Designing a minibinder for a mycobacterial DUF2867 protein

The target is a DUF2867 domain-containing protein from Mycobacteriaceae.

Target sequence: MTIESDTLLACCTLARVDHVDTHVLPTARPTSRSPEMWMREILENTSAAMRARLTAGWAMLGLKLHRGDTILGWPISHNDAEYVRLHRHSPVGLTGQLVTRASGDGVQFATFVQLSNPAARALWRRVLPTHLEIVRSLLREAGERAH

Starting binder: GYLEPTVKKGGLLLKIEVPEEEVPEADRAAVFEKLDRDAERIIAEFKAKHPDEKGYRITLVLPEDELAGYLFVRRADPALAEKFIAVAEEVIAE

Predicted complex (target, then binder):
């Protein structure tokens, strides 16, 4: 586990975490937007090509599409002034939580993954480099738009 | 040792580790699986031994790129943290 702050891990409700990555996007005013609005900036205010790429990748992981109170198809499981948490699961045994937290150091974005069987672990291992590339691109672009 | 407790605001972070330099590459999967089983047994035995404790939450973190497990016990006051560590020590000693 990285030595990331326990404040981000406290935003996670998974009983086990098989993968975690955390990122900070420095901004001049990280609390000028709610965590929900930052999460929408990161995931939804992207190009149509990037949204299609995200949606296709999640579908390949078996993550179910949900209706209702969602951000780009992810149900919101927590939403307050400190952080927003999205929660989504796949019948293939992958459960994910995405968290955006606003702090004085910037916007923090974290991915937490629970993997319940060897097939899910193998699948995640294959997609992990692409996941990290996409997250870095999303955060860079969101920071450029929000400058 | 195997256990490295850190008391934090809001809880206990308990690291269970195996020094990676002492584990041949061929044995890493088996060691990781034992670490996973030990961590899950700690959780199960704590709940069995202290069924009246409430208001805490346990998250097990098992990064695939380490031979280490992390048990994050949220809302653990010092007395609960001591009980959790004691159970963990019993499990690891086996």
């Amino acid at each position: 586990m990285t030595i990331e702050s326990d404040t981000l891990l406290a935003c996670c409700t998974l009983a086990r975490v098989d993968h975690v990555d955390t990122h900070v996007l420095p901004t001049a005013r990280p609390t000028s937007r709610s965590p929900e609005m930052w999460m929408r900036e990161i995931l939804e205010n992207t190009s149509a090509a990037m949204r299609a790429r995200l949606t296709a990748g999640w579908a390949m992981l078996g993550l179910k599409l949900h209706r209702g109170d969602t951000i780009l198809g992810w149900p919101i499981s927590h939403n307050d002034a400190e952080y927003v948490r999205l929660h989504r699961h796949s019948p293939v045994g992958l459960t994910g939580q995405l968290v955006t937290r606003a702090s004085g150091d910037g916007v923090q974005f974290a991915t937490f993954v629970q993997l319940s069987n060897p097939a899910a672990r193998a699948l995640w291992r294959r997609v992990l480099p692409t996941h990290l590339e996409i997250v870095r691109s999303l955060l860079r672009e969101a920071g450029e738009r929000a400058h | 040792g195997y256990l490295e407790p850190t008391v934090k605001k809001g809880g206990l972070l308990l690291k269970i580790e195996v020094p990676e330099e002492e584990v041949p590459e061929a044995d890493r999967a088996a060691v990781f699986e034992k670490l996973d089983r030990d961590a899950e047994r700690i959780i199960a035995e704590f709940k069995a031994k202290h069924p009246d404790e409430k208001g805490y939450r346990i998250t097990l973190v098992l990064p695939e790129d380490e031979l280490a497990g992390y048990l994050f016990v949220r809302r653990a006051d010092p007395a609960l943290a001591e009980k959790f560590i004691a159970v963990a020590e019993e499990v690891i000693a086996e």

All structures and binding outcomes here are predicted, not measured.

1. The starting binder is our first working design. Its helical Asp36 forms a salt bridge with target Arg16, while Leu60, on strand 3, rests against that arginine and makes backbone hydrogen bonds with target Ala15 and Val17. Does Asp36Tyr + Leu60Val bind better or worse? Result: Far worse, by prediction. No reliable bound structure emerges. Losing the charge pair may matter, but the two mutations cannot be judged separately.

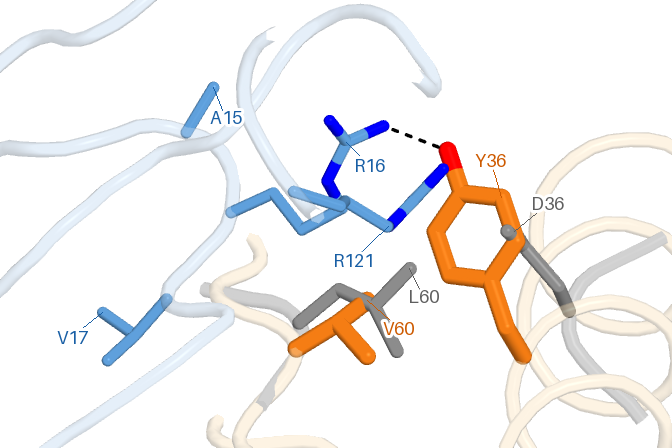
Asp36Tyr + Leu60Val near target Ala15, Arg16 and Val17, with old side chains gray, new ones orange and target residues blue. Throughout, dashed lines are the polar contacts of just the one model drawn; some don't hold up in repeat predictions, and the text doesn't count them.

2. Binder Gly11, on strand 2, has no steady contact with the target. After Gly11His, does the binder attach better than before? Result: Yes, it is predicted to attach better, and the mutation is kept. His11 hydrogen-bonds to target Asp6, so the gain probably comes from supplying a polar partner where there was no side chain.

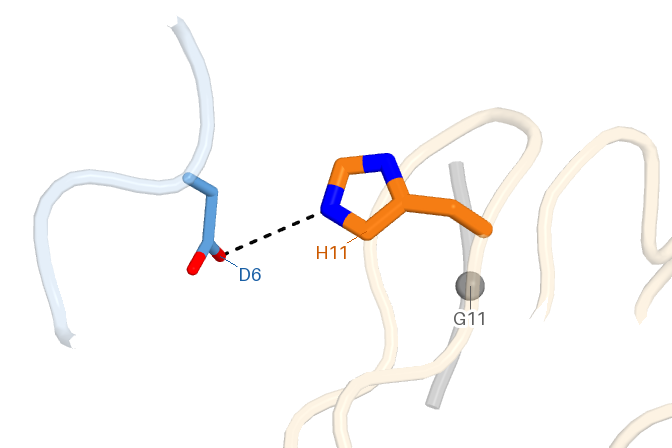
Gly11His beside target Asp6.

3. Binder Ile58, on strand 3, only grazes target Ala15, while Glu64, in a loop, forms salt bridges with target Arg121 and Arg125. Would Ile58Phe + Glu64Leu bind less well than the working design? Result: Yes, far less well in the prediction, which finds no dependable placement. Leucine cannot pair with arginines, though the bulkier Phe58 may also contribute.

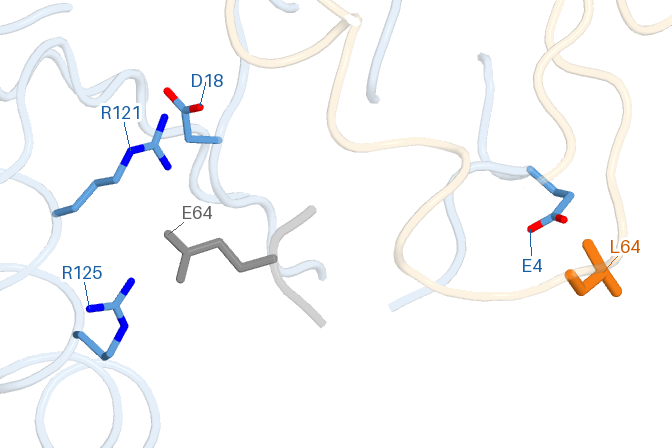
Glu64Leu, laid onto the earlier design's pose, near target Asp18, Arg121 and Arg125.

4. The binder's loop residue Lys8 forms a salt bridge with target Asp6, and Phe72, on strand 4, lies against target Leu9 and Ala10. Is Lys8Arg + Phe72Val a tighter or a looser binder? Result: Tighter, as modelled, and both mutations carry forward. Both positions keep their partners. Binder His11, Leu13 and Thr59 gain contact with target Ala10, Asp6 and Leu14 respectively, although Glu64 lets go of target Arg121. The surfaces may fit more closely, but neither mutation can take sole credit.

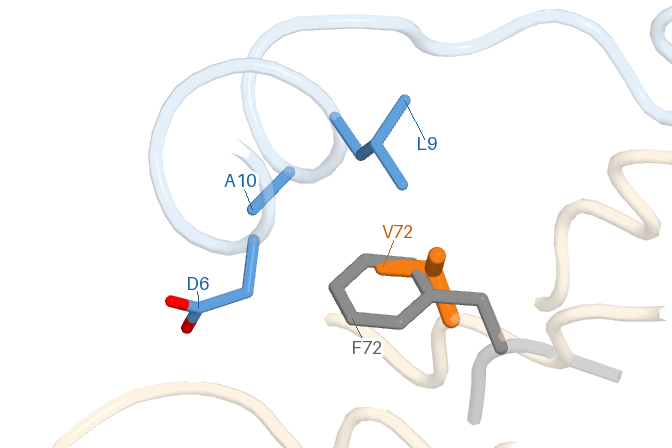
Phe72Val with target Asp6, Leu9 and Ala10.

5. Binder His11 now hydrogen-bonds to target Asp6 and leans on target Ala10. Does His11Gln improve binding or weaken it? Result: Predicted binding drops sharply. Gln11 loses the hydrogen bond and only brushes Ala10, which binder Arg74 also stops resting on. A new hydrogen bond from binder Glu64 to target His19 does not compensate. Polarity alone seems insufficient here, and the ring's shape probably matters.

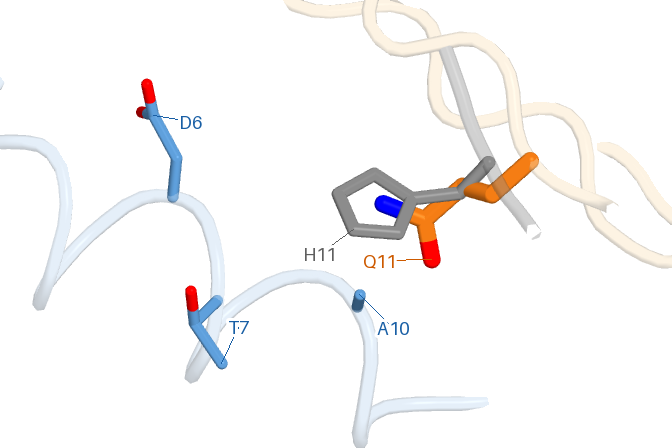
His11Gln near target Asp6, Thr7 and Ala10.

6. Binder Arg8 holds a salt bridge with target Asp6. Does the binder attach better after Arg8Met? Result: No, it is expected to attach less well. Methionine still lies against Asp6 but has no charge to offer, and binder His11 loses its hydrogen bond to that residue too. The two polar contacts may support each other.

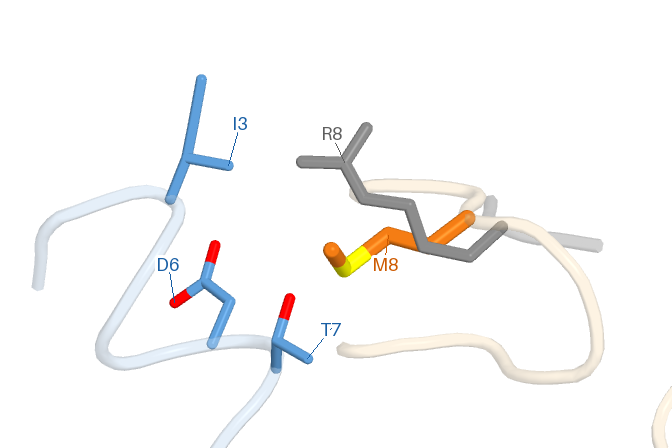
Arg8Met near target Ile3, Asp6 and Thr7.

7. Take the same salt bridge between binder Arg8 and target Asp6. Would Arg8His bind less well? Result: Yes, the model has it binding less well. His8 touches target Ile3 and Asp6 and hydrogen-bonds to the latter, yet binder His11 again loses its own bond. A mostly neutral ring is apparently a poor substitute for a long, positive side chain.

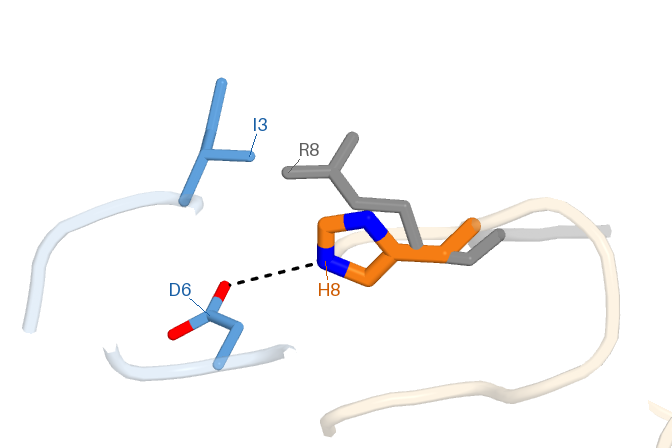
Arg8His with target Ile3 and Asp6.

8. In the working design, Glu64 makes light contact with target Asp18 and Leu128, and Val72 sits against target Leu9 and Ala10. Is Glu64Arg + Val72Asp tighter or looser? Result: Much looser, by computation. The binder shifts, Arg64 lies near the like-charged target Arg121, and Asp72 retains only Leu9. The contacts gained in variant 4 disappear. Charge repulsion and an acid on a nonpolar patch are both plausible causes.

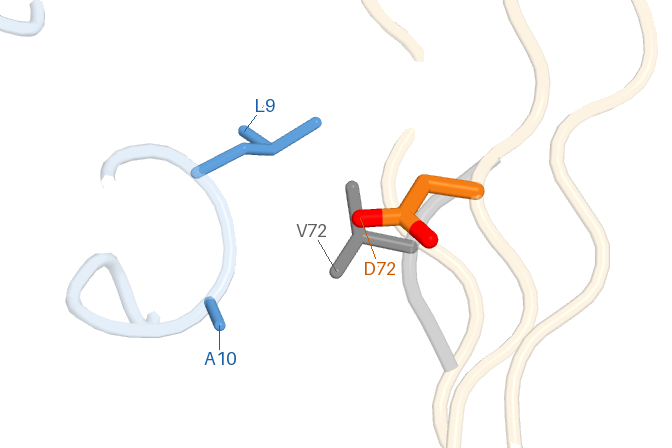
Val72Asp beside target Leu9 and Ala10.

9. Binder Leu13, on strand 2, rests against target Asp6. Is Leu13Met better or worse? Result: Worse; predicted binding falls. The new methionine touches target Met1 instead. Binder His11 leaves target Ala10, and Thr59 loses both its packing and its backbone hydrogen bond with target Leu14. These losses seem to outweigh the contacts that binder Leu60 and Glu64 regain with target Arg16 and Arg121.

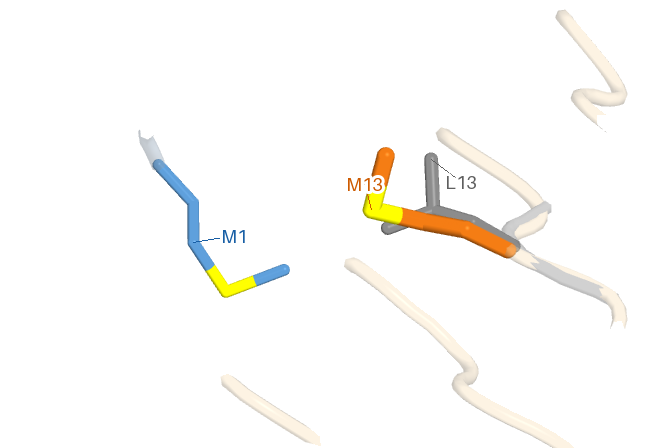
Leu13Met near target Met1, with the old binder laid onto the new pose.

10. Binder Leu62, in the loop after strand 3, shares a backbone hydrogen bond with target Val17. After Leu62Met, does the binder attach better? Result: Yes, predicted attachment improves, and this becomes the working design. Met62 keeps the backbone bond and settles against target Arg16, while binder Glu64 recovers its salt bridge with target Arg121. A flexible, unbranched side chain may fit more easily along the arginine.

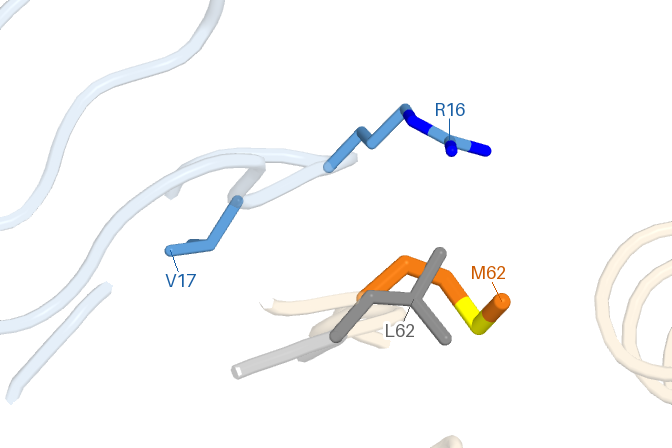
Leu62Met with target Arg16 and Val17.

11. Binder Arg8 now touches target Ile3 as well as pairing with Asp6. Binder Arg74, on strand 4, lies against target Ala10 and Thr13 and hydrogen-bonds to the backbone of Cys12. Would Arg8Val + Arg74Lys bind less well? Result: Yes, predicted binding is far weaker. Val8 scarcely reaches Asp6, and Lys74 keeps Ala10 and Cys12 but loses Thr13. Binder His11 loses its hydrogen bond, and Val72 leaves Ala10. Earlier variants cast suspicion on position 8, though Lys74 may add to the cost.

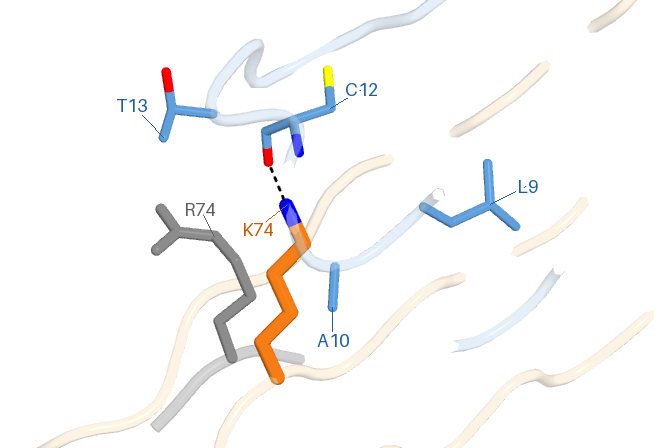
Arg74Lys near target Ala10, Cys12 and Thr13.

12. Binder Thr6, on strand 1, only skims target Asp6, the salt-bridge partner of binder Arg8. Is Thr6Phe + Arg8Phe tighter or looser? Result: Far looser, as computed. Phe6 remains marginal, while Phe8 spreads over target Asp6, Thr7 and Ala10. Binder Lys9 finds target Glu82 but also nears the like-charged Arg101. Added surface contact seems unable to replace the lost Arg8 salt bridge and His11 hydrogen bond, although the two mutations are not separated.

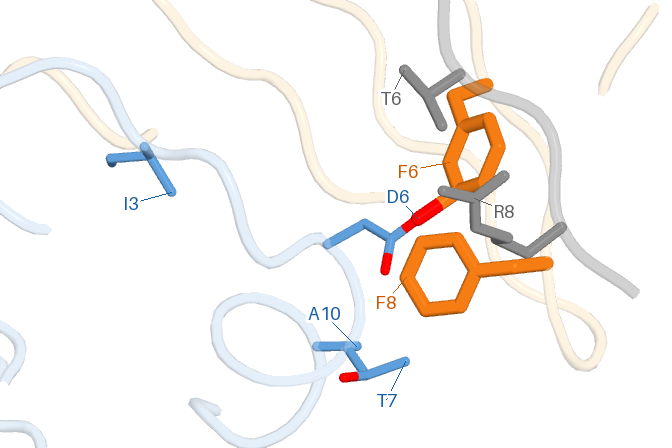
Thr6Phe + Arg8Phe near target Ile3, Asp6, Thr7 and Ala10.

13. Binder Met62 lies along target Arg16 and bonds through its backbone to target Val17. Does Met62Arg bind better or worse? Result: Worse, according to the prediction. The backbone bond survives, but the new positive charge sits close to Arg16, and the two probably repel.

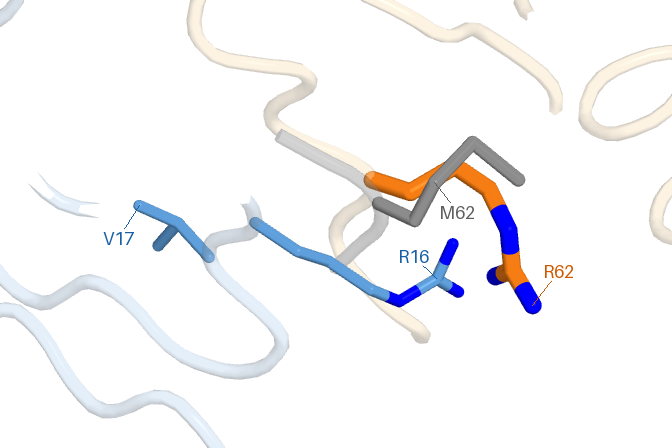
Met62Arg beside target Arg16 and Val17.

14. Return to binder Arg8, which contacts target Ile3 and pairs with Asp6. Does Arg8Thr attach better? Result: No, it is modelled to attach far less well. Threonine hardly reaches target Asp6 and Thr7, and the binder's His11 hydrogen bond goes again, although its Arg57 gains contact with target Thr13. Lacking both charge and length may explain why threonine fares worse than methionine or histidine did.

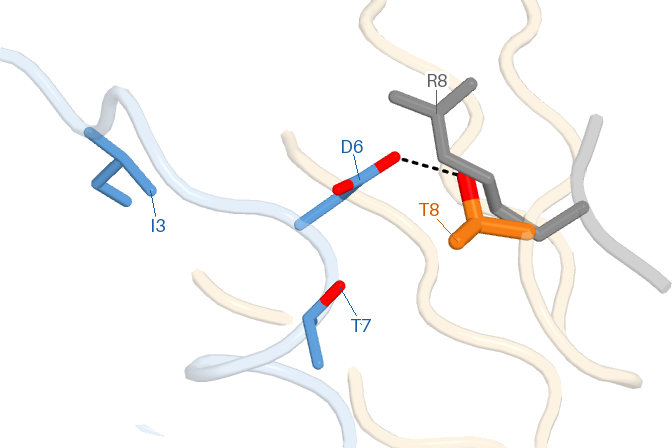
Arg8Thr near target Ile3, Asp6 and Thr7.

15. Binder Glu64 forms salt bridges with target Arg121 and Arg125. Would Glu64Asp bind less well? Result: Yes, it is predicted to bind less well. Aspartate keeps the charge but loses the salt bridges, hydrogen-bonding to target His19 instead. Being one carbon shorter, it probably cannot reach the arginines.

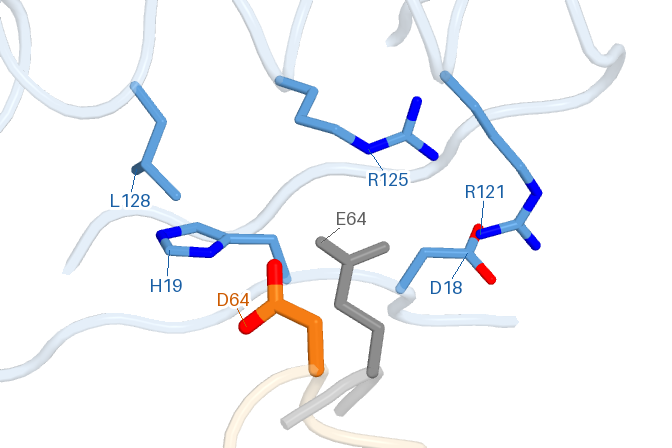
Glu64Asp among target Asp18, His19, Arg121 and Arg125.

16. Consider the same binder Glu64, paired with target Arg121 and Arg125. Is Glu64Lys tighter or looser? Result: Looser, in the model. Lys64 has only slight contact with target Asp18. Binder Arg74 also moves its hydrogen bond from the backbone of target Cys12 to that of Ala10 and nears the like-charged target Arg85. Losing the salt bridges is the likeliest cause.

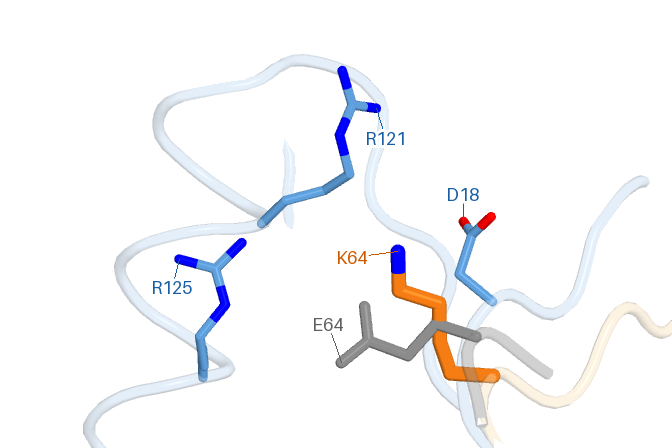
Glu64Lys near target Asp18, Arg121 and Arg125.

The best design overall is variant 10, carrying Gly11His + Lys8Arg + Phe72Val + Leu62Met. It is predicted to bind far better than the start, with a confidently modelled interface.

Final binder: GYLEPTVRKGHLLLKIEVPEEEVPEADRAAVFEKLDRDAERIIAEFKAKHPDEKGYRITLVMPEDELAGYLVVRRADPALAEKFIAVAEEVIAE

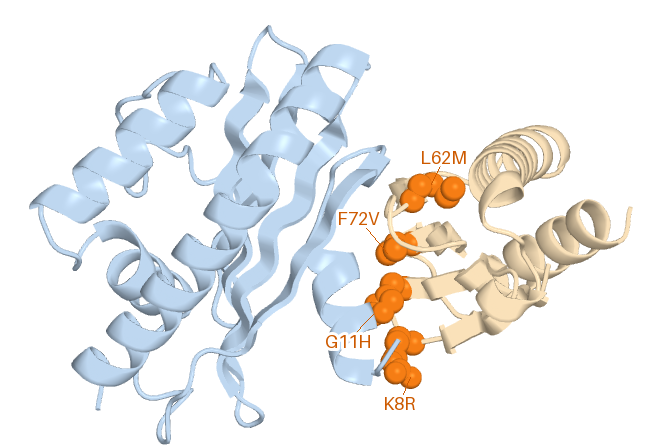
The final complex, with the target pale blue, the binder pale orange and side chains that differ from the start as orange spheres.

What does this target want from a binder? Around target Asp6, the predictions favor a long, positive side chain at binder position 8, histidine at 11 and leucine at 13. Along the target's strand, they favor backbone hydrogen bonds from binder Thr59, Leu60 and Met62. The methionine also lies against target Arg16, which pairs with binder Asp36 and Glu40, though neither acid was tested alone.

Facing target Arg121 and Arg125, binder position 64 does best with both the charge and the reach of glutamate. Binder Val72 offers a nonpolar surface to target Leu9 and Ala10, and Arg74 bonds to the backbone of target Cys12, but both positions changed only alongside other mutations.

The predictions argue against uncharged residues at binder position 8, positive charge at 62 or 64, and, less certainly, an acid at 72. Even mild-looking swaps, such as glutamine at 11, methionine at 13 or aspartate at 64, cost predicted binding.